# Reshaping a nanobody's interface with YabP

The target is sporulation protein YabP from Eubacteriales: MEDRIMKNHKISLFNRGSGSISGVREVISFDLNEIILDTEQGLLMIHGEDLHVTRLTVEKGEVEIEGVVDSFVYSDSGPGKGEKGGIMRRLFR

The starting nanobody is: QVQLVESGGGLVQAGDSLRLSCAASGLDLSNALIGWFRQAPGREREFVASILWAYGRKYGTDSVKGRFAISRDNAKNTMYLQMNSLKPEDTAVYYCAARRRARRSSTPAYWGQGTQVTVSS

Computed backbone of the complex, before any changes:
Amino acid sequence: MEDRIMKNHKISLFNRGSGSISGVREVISFDLNEIILDTEQGLLMIHGEDLHVTRLTVEKGEVEIEGVVDSFVYSDSGPGKGEKGGIMRRLFR
Amino acid sequence: QVQLVESGGGLVQAGDSLRLSCAASGLDLSNALIGWFRQAPGREREFVASILWAYGRKYGTDSVKGRFAISRDNAKNTMYLQMNSLKPEDTAVYYCAARRRARRSSTPAYWGQGTQVTVSS
């Protein structure tokens, strides 16, 4: 039986420059201005400058980032809900 | 040069099944998010399903949940959309689209030419 325990999703941001995100299921997309994460609480869009994923611990669901962070934006419903197309349409424009 | 070629569309009856294919070339699929969109006449193009190729993580819209399934075949560089229990409202041109997961800047996604699916009642 494949039981999935929902992990807590947390964001810690120090001086807008060093970030730690937990509850991450996948890193969908990344570049210097944007990181998109599939999290336990939905798709998370991180905007900024000089963004880098500095550590990814997939089994723990943890991601560390560095750069200058401008925003964190969630676009979708909570956990277990299907994608309504907003972020996906944006990602494929 | 990236090319995405859809196939498998056609005219079917409500309740039927159909499998769409999207053959991809010129793109490193190990670094790709690839998916299906559809556009019915007079409507905006809408997201159907996508797959993060390297990891197999799948995303899909609620309106087709449980009826459509996305999959991939690495050996053939081909993505599929299995469409079951088709309804007249599924009538649309279905487009394959792809983009790089890791990229230097925001660049447009690649799009196929589309394949028509028509579901009669």
């Amino acid at each position: 039986m494949e039981d999935r325990i929902m992990k807590n999703h947390k964001i810690s941001l120090f001086n807008r420059g060093s970030g730690s995100i937990s509850g991450v299921r996948e890193v969908i997309s990344f570049d210097l201005n944007e990181i998109i994460l599939d999290t336990e609480q939905g798709l998370l869009m991180i905007h900024g400058e000089d963004l880098h994923v500095t550590r990814l611990t997939v089994e723990k669901g943890e991601v560390e980032i560095e750069g200058v962070v401008d925003s964190f934006v969630y676009s979708d419903s909570g956990p277990g809900k299907g994608e309504k197309g907003g972020i996906m349409r944006r990602l494929f424009r | 040069q990236v090319q995405l070629v859809e196939s498998g569309g056609g005219l079917v009856q409500a309740g039927d099944s159909l499998r769409l294919s999207c053959a991809a070339s010129g793109l490193d699929l190990s670094n790709a998010l690839i998916g299906w969109f559809r556009q019915a006449p007079g409507r905006e193009r809408e997201f159907v399903a996508s797959i993060l190729w390297a990891y197999g993580r799948k995303y899909g819209t609620d309106s087709v949940k449980g009826r459509f399934a996305i999959s991939r075949d690495n050996a053939k560089n081909t993505m599929y959309l299995q469409m079951n229990s088709l309804k007249p409202e599924d009538t649309a041109v279905y487009y394959c689209a792809a983009r790089r997961r890791a990229r230097r800047s925001s660049t447009p996604a690649y799009w196929g030419q589309g394949t028509q699916v028509t579901v009669s009642s």

The site includes a strand region of the target around Arg25 to Asp38, rich in charged residues, and a stretch around Met88 to Phe92 that presents nonpolar side chains. All structures and binding effects here are computed, not measured. Residues are numbered sequentially along each chain, without an antibody numbering scheme. Each candidate is built on and compared with the baseline, the best design so far.

## 1. Leu33Asn

Leu33Asn, in CDR1, is predicted to impair binding severely. Leucine rests against target Leu91 and Phe92, whereas the asparagine candidate cannot be placed reliably. A polar amide probably suits these greasy neighbours poorly.

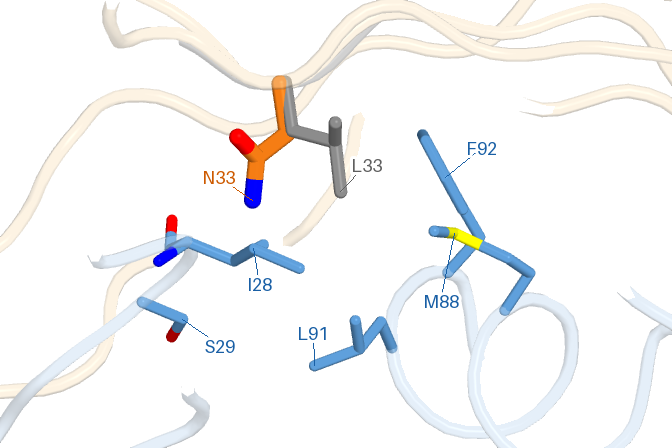
Leu33Asn overlaid on the baseline pose near target Leu91 and Phe92, with the old side chain gray, the new one orange and target residues blue. Here and below, any dashes link polar atoms that lie close in one sampled model; only those that persist from model to model count as bonds in the text.

## 2. Leu33Lys

Lysine at the same position is also predicted to impair binding greatly, again leaving the pose uncertain. Its chain is partly nonpolar, but burying its charge beside target Leu91 and Phe92 would likely be costly.

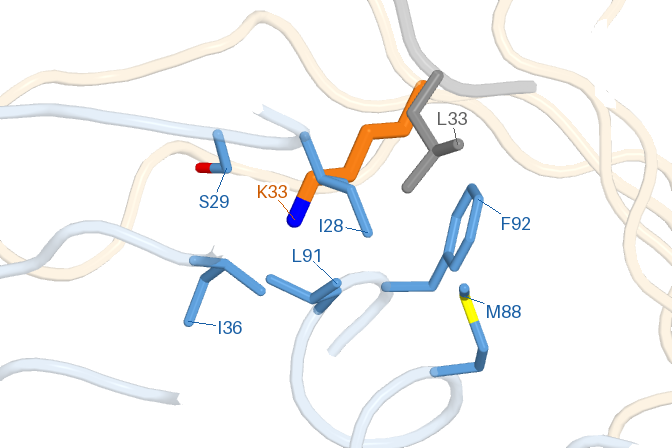
Leu33Lys overlaid on the baseline pose near target Met88, Leu91 and Phe92.

## 3. Ala109Gly

Ala109Gly, in CDR3, is predicted to leave binding essentially unchanged, so the baseline stays. Alanine touches target Phe92 and forms a backbone hydrogen bond with target Arg93. Glycine only grazes both, suggesting that these contacts contribute little.

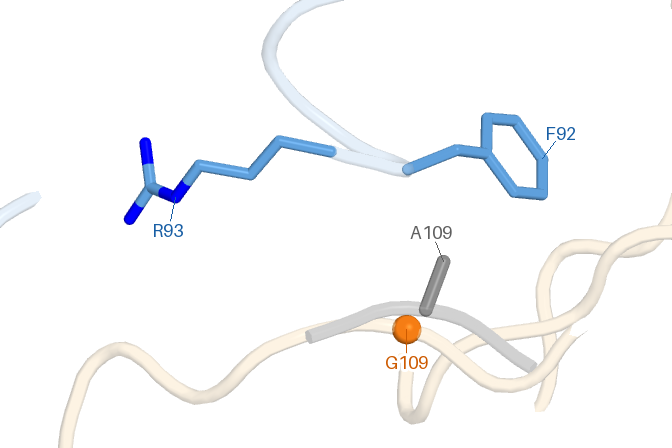
Ala109Gly beside target Phe92 and Arg93.

## 4. Ser50Ala + Tyr59Leu + Arg99Leu + Ser105Gln

Together, these changes are predicted to impair binding, and no dependable pose emerges. In the baseline, Ser50 touches target Phe92 and Ser105 is peripheral. Tyr59 hydrogen-bonds to target Asp38 and Arg99 to target Ser29, bonds that leucine side chains cannot make. That may matter, but no single change can be blamed.

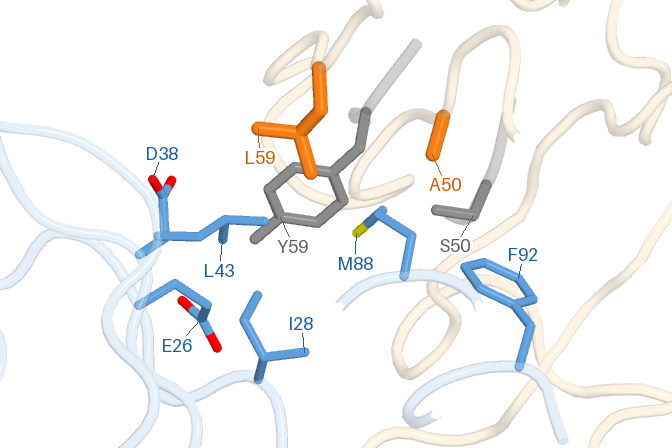
Tyr59Leu and Ser50Ala near target Ile28, Asp38, Met88 and Phe92.

## 5. Ala97Arg

A large loss of binding is predicted for Ala97Arg, at the base of CDR3. Alanine's methyl group sits against target Phe92. With arginine the placement becomes unclear, plausibly because a long, charged side chain has no room there.

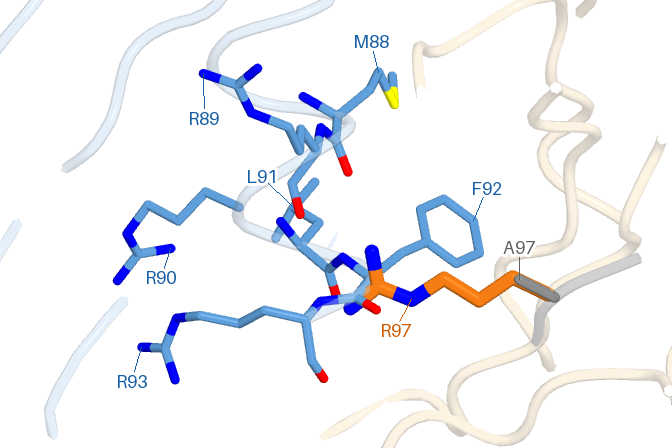
Ala97Arg overlaid on the baseline pose near target Arg89, Phe92 and Arg93.

## 6. Arg101Phe

Arg101Phe, in CDR3, is predicted to impair binding. Arginine lies against target Ile28 and hydrogen-bonds to the backbones of target Val27 and Phe30. A rigid ring may fit this strand poorly, although without a trustworthy pose the cause stays open.

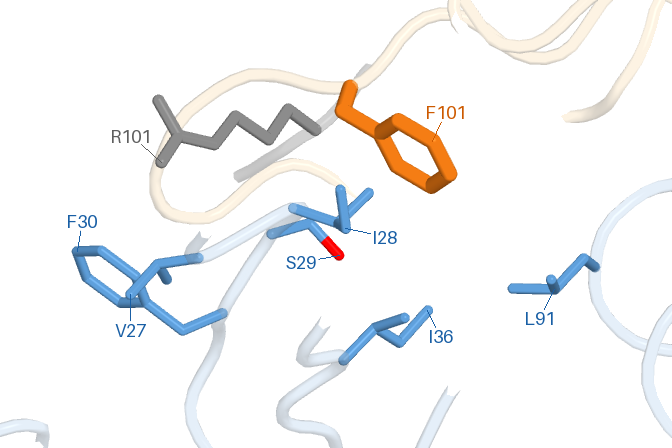
Arg101Phe near target Val27, Ile28 and Phe30.

## 7. Leu33Met + Ile34Lys + Arg99Thr + Ser106Ala

This combination is predicted to impair binding heavily and yields no clear pose. It alters Leu33 and Arg99, which both contact target Leu91 and Phe92. Ile34 and Ser106 hardly reach the target, though position 34 usually faces a nanobody's core, where lysine could be disruptive.

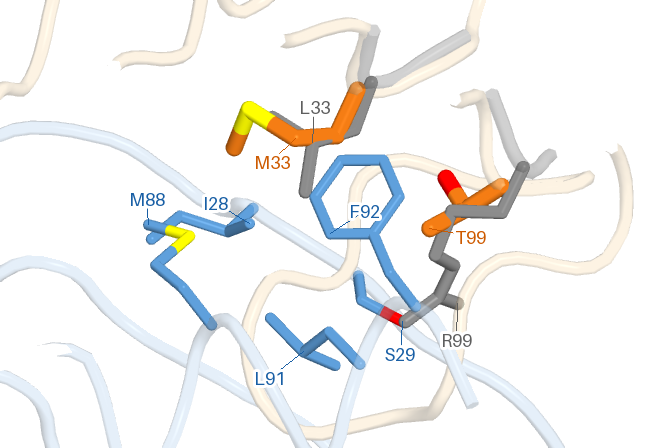
Leu33Met and Arg99Thr overlaid on the baseline pose near target Ser29, Leu91 and Phe92.

## 8. Ala54Arg + Arg101Leu + Ala102Gln + Ser106Gly

This set is predicted to improve binding and becomes the baseline. In CDR2, Arg54 forms a salt bridge with target Glu26, where alanine had no consistent contact. In CDR3, Leu101 gives up arginine's hydrogen bonds and nestles against target Glu26 and Ile28. Position 102 leaves target Phe30, with glutamine touching target Val27 and pairing backbones with target Ile28. Gly106 remains marginal.

The pose shifts too: binder Leu52 and Arg57 now pack against target Asp38, while binder Leu33 loses target Leu91. Better charge pairing and strand fit may explain the gain, but the credit belongs to the set.

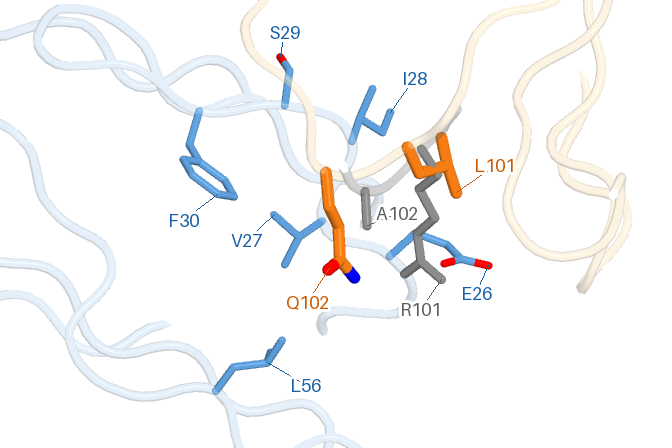
Arg101Leu and Ala102Gln along target Glu26 to Phe30, with the old binder overlaid on the new pose.

## 9. Gly35Leu + Gln102Leu + Arg103Tyr + Gly106Leu

Binding is predicted to be greatly impaired by these four changes, and the pose is unresolved. Gln102 and Arg103 make backbone hydrogen bonds to target Ile28 and Phe30, respectively, while the glycines only skim target Phe92 and Arg93. Added bulk could disturb the strand pairing or crowd the fold.

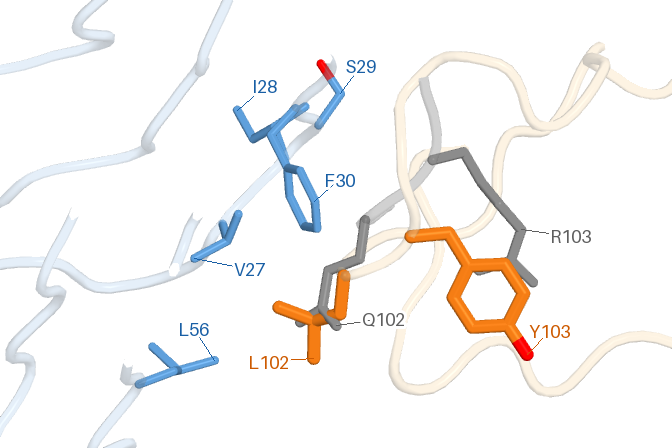
Gln102Leu and Arg103Tyr along target Val27 to Phe30.

## 10. Arg57Lys

Arg57Lys, in CDR2, is predicted to impair binding. Arginine forms a salt bridge with target Asp38 and a hydrogen bond to the backbone of target Thr39. Lysine loses both but stays near the like-charged target Arg25. Charge alone seems insufficient: arginine's broad guanidinium group can bridge several acceptors.

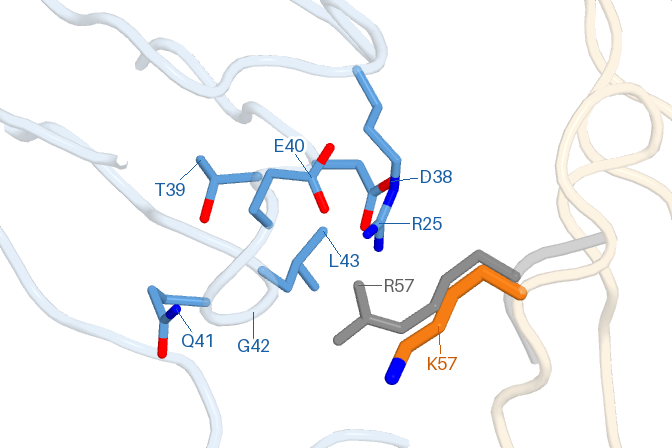
Arg57Lys near target Arg25, Asp38 and Thr39.

## 11. Arg57Tyr

With tyrosine here, the predicted impairment is large. The bonds to target Asp38 and Thr39 vanish, and the ring meets target Leu56 in a shifted pose. Binder Tyr55 and Tyr59 gain contacts, but Ser50 and Leu52 lose some. Arg57 thus appears to help anchor CDR2.

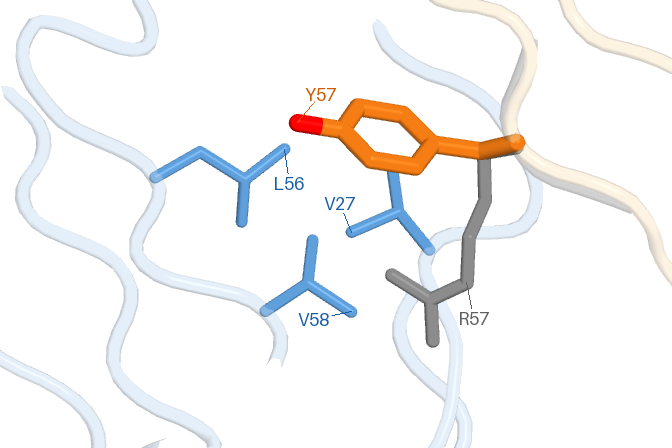
Arg57Tyr near target Val27, Leu56 and Val58, with the old binder overlaid on the new pose.

## 12. Leu52Lys

Leu52Lys, also in CDR2, is predicted to impair binding sharply, with no convincing pose. Leucine contacts target Glu26, Ile28 and Asp38. Despite the two acids, this position apparently needs compact nonpolar packing more than a positive charge.

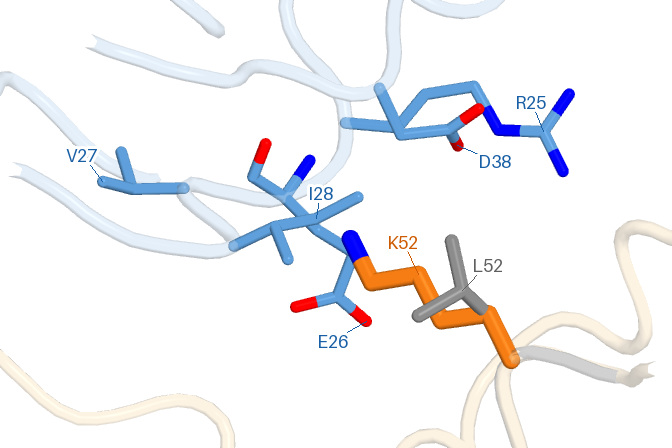
Leu52Lys overlaid on the baseline pose near target Glu26, Ile28 and Asp38.

## 13. Arg99Gly

Arg99Gly is predicted to impair binding severely, and the placement becomes unreliable. In this baseline, arginine lies against target Leu91 and hydrogen-bonds to the backbones of target Ile28 and Leu91. Glycine probably removes a link between the site's two halves and may also loosen CDR3.

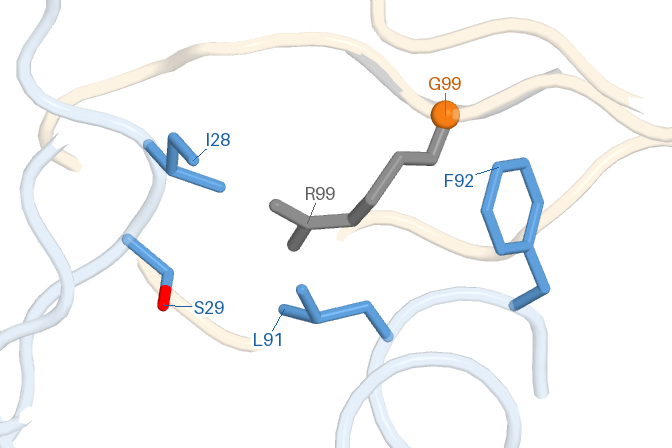
Arg99Gly overlaid on the baseline pose near target Ile28, Leu91 and Phe92.

## 14. Ala32Ser + Arg99Ala + Leu101Ala + Gln102Gly

These changes are predicted to impair binding greatly. Position 32 stays out of steady contact. Ala101 still touches target Glu26 and Ile28, and Gly102 pairs with the target's Val27 and Ile28 backbone. Ala99 touches target Phe92 but lacks arginine's hydrogen bonds. Although binder Arg103 gains bonds, the shortened side chains likely fill the interface less well.

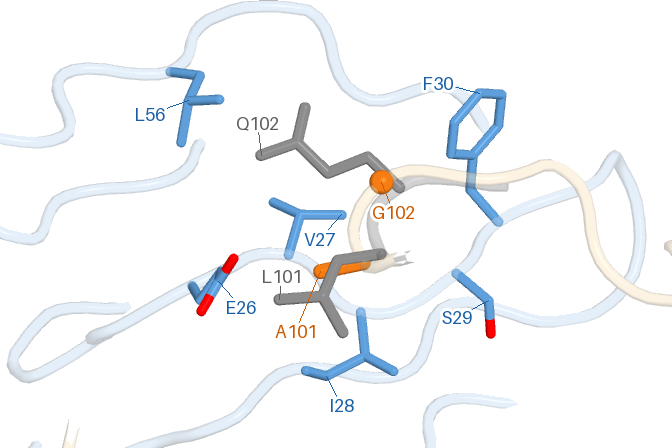
Gln102Gly and Leu101Ala along target Glu26 to Phe30.

## 15. Leu52Ile

Leu52Ile is predicted to improve binding and is carried into the baseline. Isoleucine keeps only target Asp38 of leucine's three partners. Nearby, however, binder Tyr55 gains a hydrogen bond to that aspartate, Tyr59 packs against it, and Phe47 reaches target Glu83. Branching closer to the backbone may let these neighbours settle more snugly.

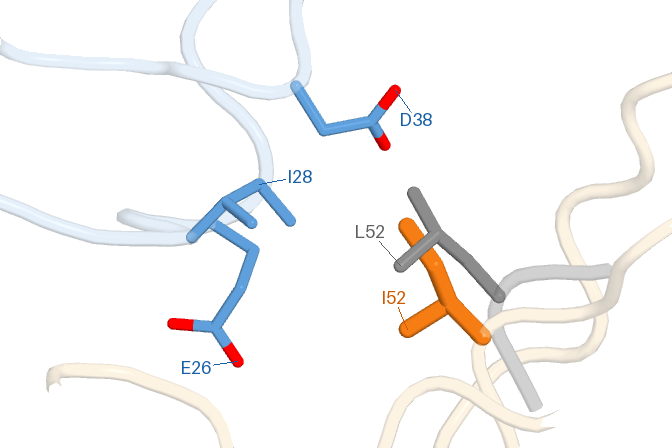
Leu52Ile near target Glu26, Ile28 and Asp38.

## 16. Leu33Met

On its own, Leu33Met is predicted to impair binding. Leucine now touches only target Phe92, while methionine also reaches target Met88 and Leu91, and binder Tyr59 loses its packing against target Asp38. More contacts need not mean a better fit: the longer chain may nudge the interface out of alignment.

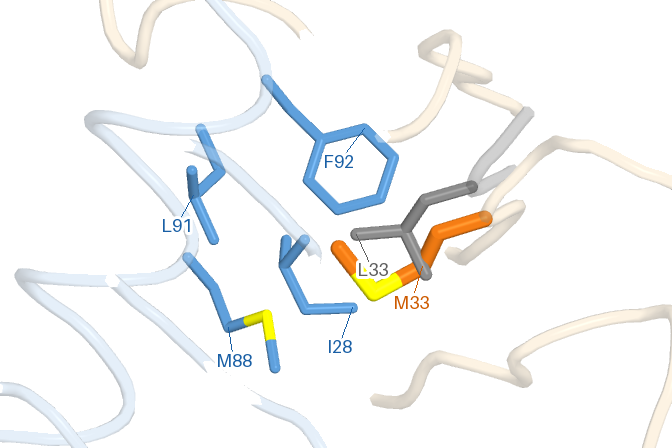
Leu33Met near target Met88, Leu91 and Phe92.

## 17. Leu33Met + Arg99Gly + Gln102Gly + Pro108Leu

This candidate is predicted to impair binding strongly. Met33 again reaches further, and Leu108 rests on target Arg93, which proline only brushed. Gly99 scarcely meets target Leu91 and Phe92. Gly102 trades contacts with target Glu26, Val27 and Ile28 for a backbone hydrogen bond to target Glu34, and binder Ile52 and Tyr55 lose target Asp38. The result agrees with the separate Leu33Met and Arg99Gly candidates.

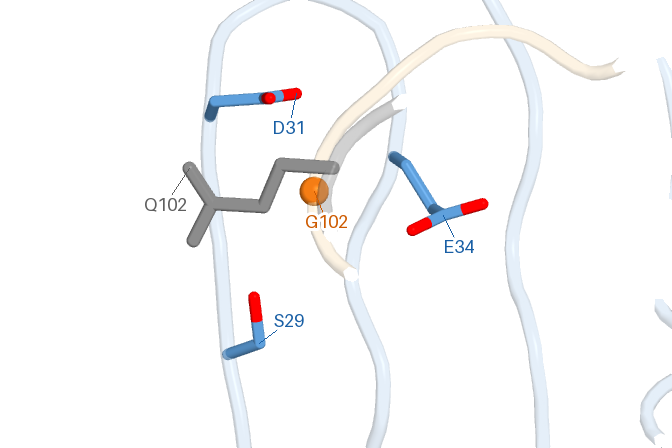
Gln102Gly near target Ser29, Asp31 and Glu34, with the old binder overlaid on the new pose.

## The resulting design

The best design is candidate 15, carrying Leu52Ile + Ala54Arg + Arg101Leu + Ala102Gln + Ser106Gly. It is predicted to bind far better than the start, with moderate confidence in the modelled interface.

Its sequence is: QVQLVESGGGLVQAGDSLRLSCAASGLDLSNALIGWFRQAPGREREFVASIIWRYGRKYGTDSVKGRFAISRDNAKNTMYLQMNSLKPEDTAVYYCAARRLQRRSGTPAYWGQGTQVTVSS

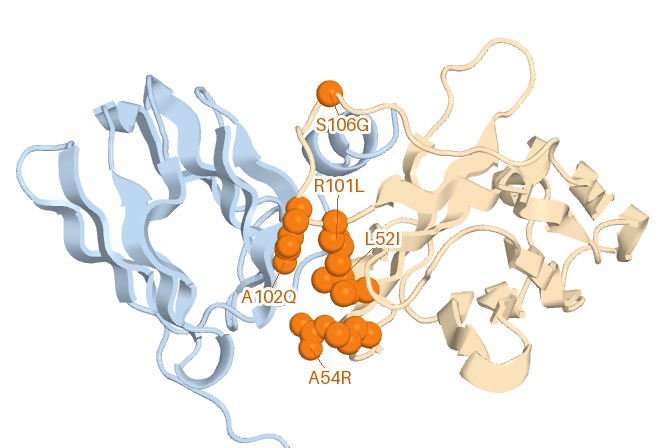
The final complex, with the target pale blue, the binder pale orange and side chains that differ from the start as orange spheres.

## What this target wants

Around target Leu91 and Phe92, the predictions favor closely fitted packing: leucine at binder position 33 and a small residue at 97, supported by framework Phe37 and Trp111. They also favor Arg99, which combines packing with hydrogen bonding.

Around target Asp38, they favor isoleucine at binder position 52 and arginine at 57, with Tyr55 and Tyr59 supplying hydrogen bonds. Along target Glu26 to Phe30, they favor binder Arg54, Leu101 and Gln102, supported only as a set with Gly106, in a pose where CDR3 pairs with the target's backbone.

The predictions argue against polar or longer side chains at binder position 33, lysine at 52, arginine at 97, phenylalanine at 101, lysine or tyrosine at 57, and shortening Arg99.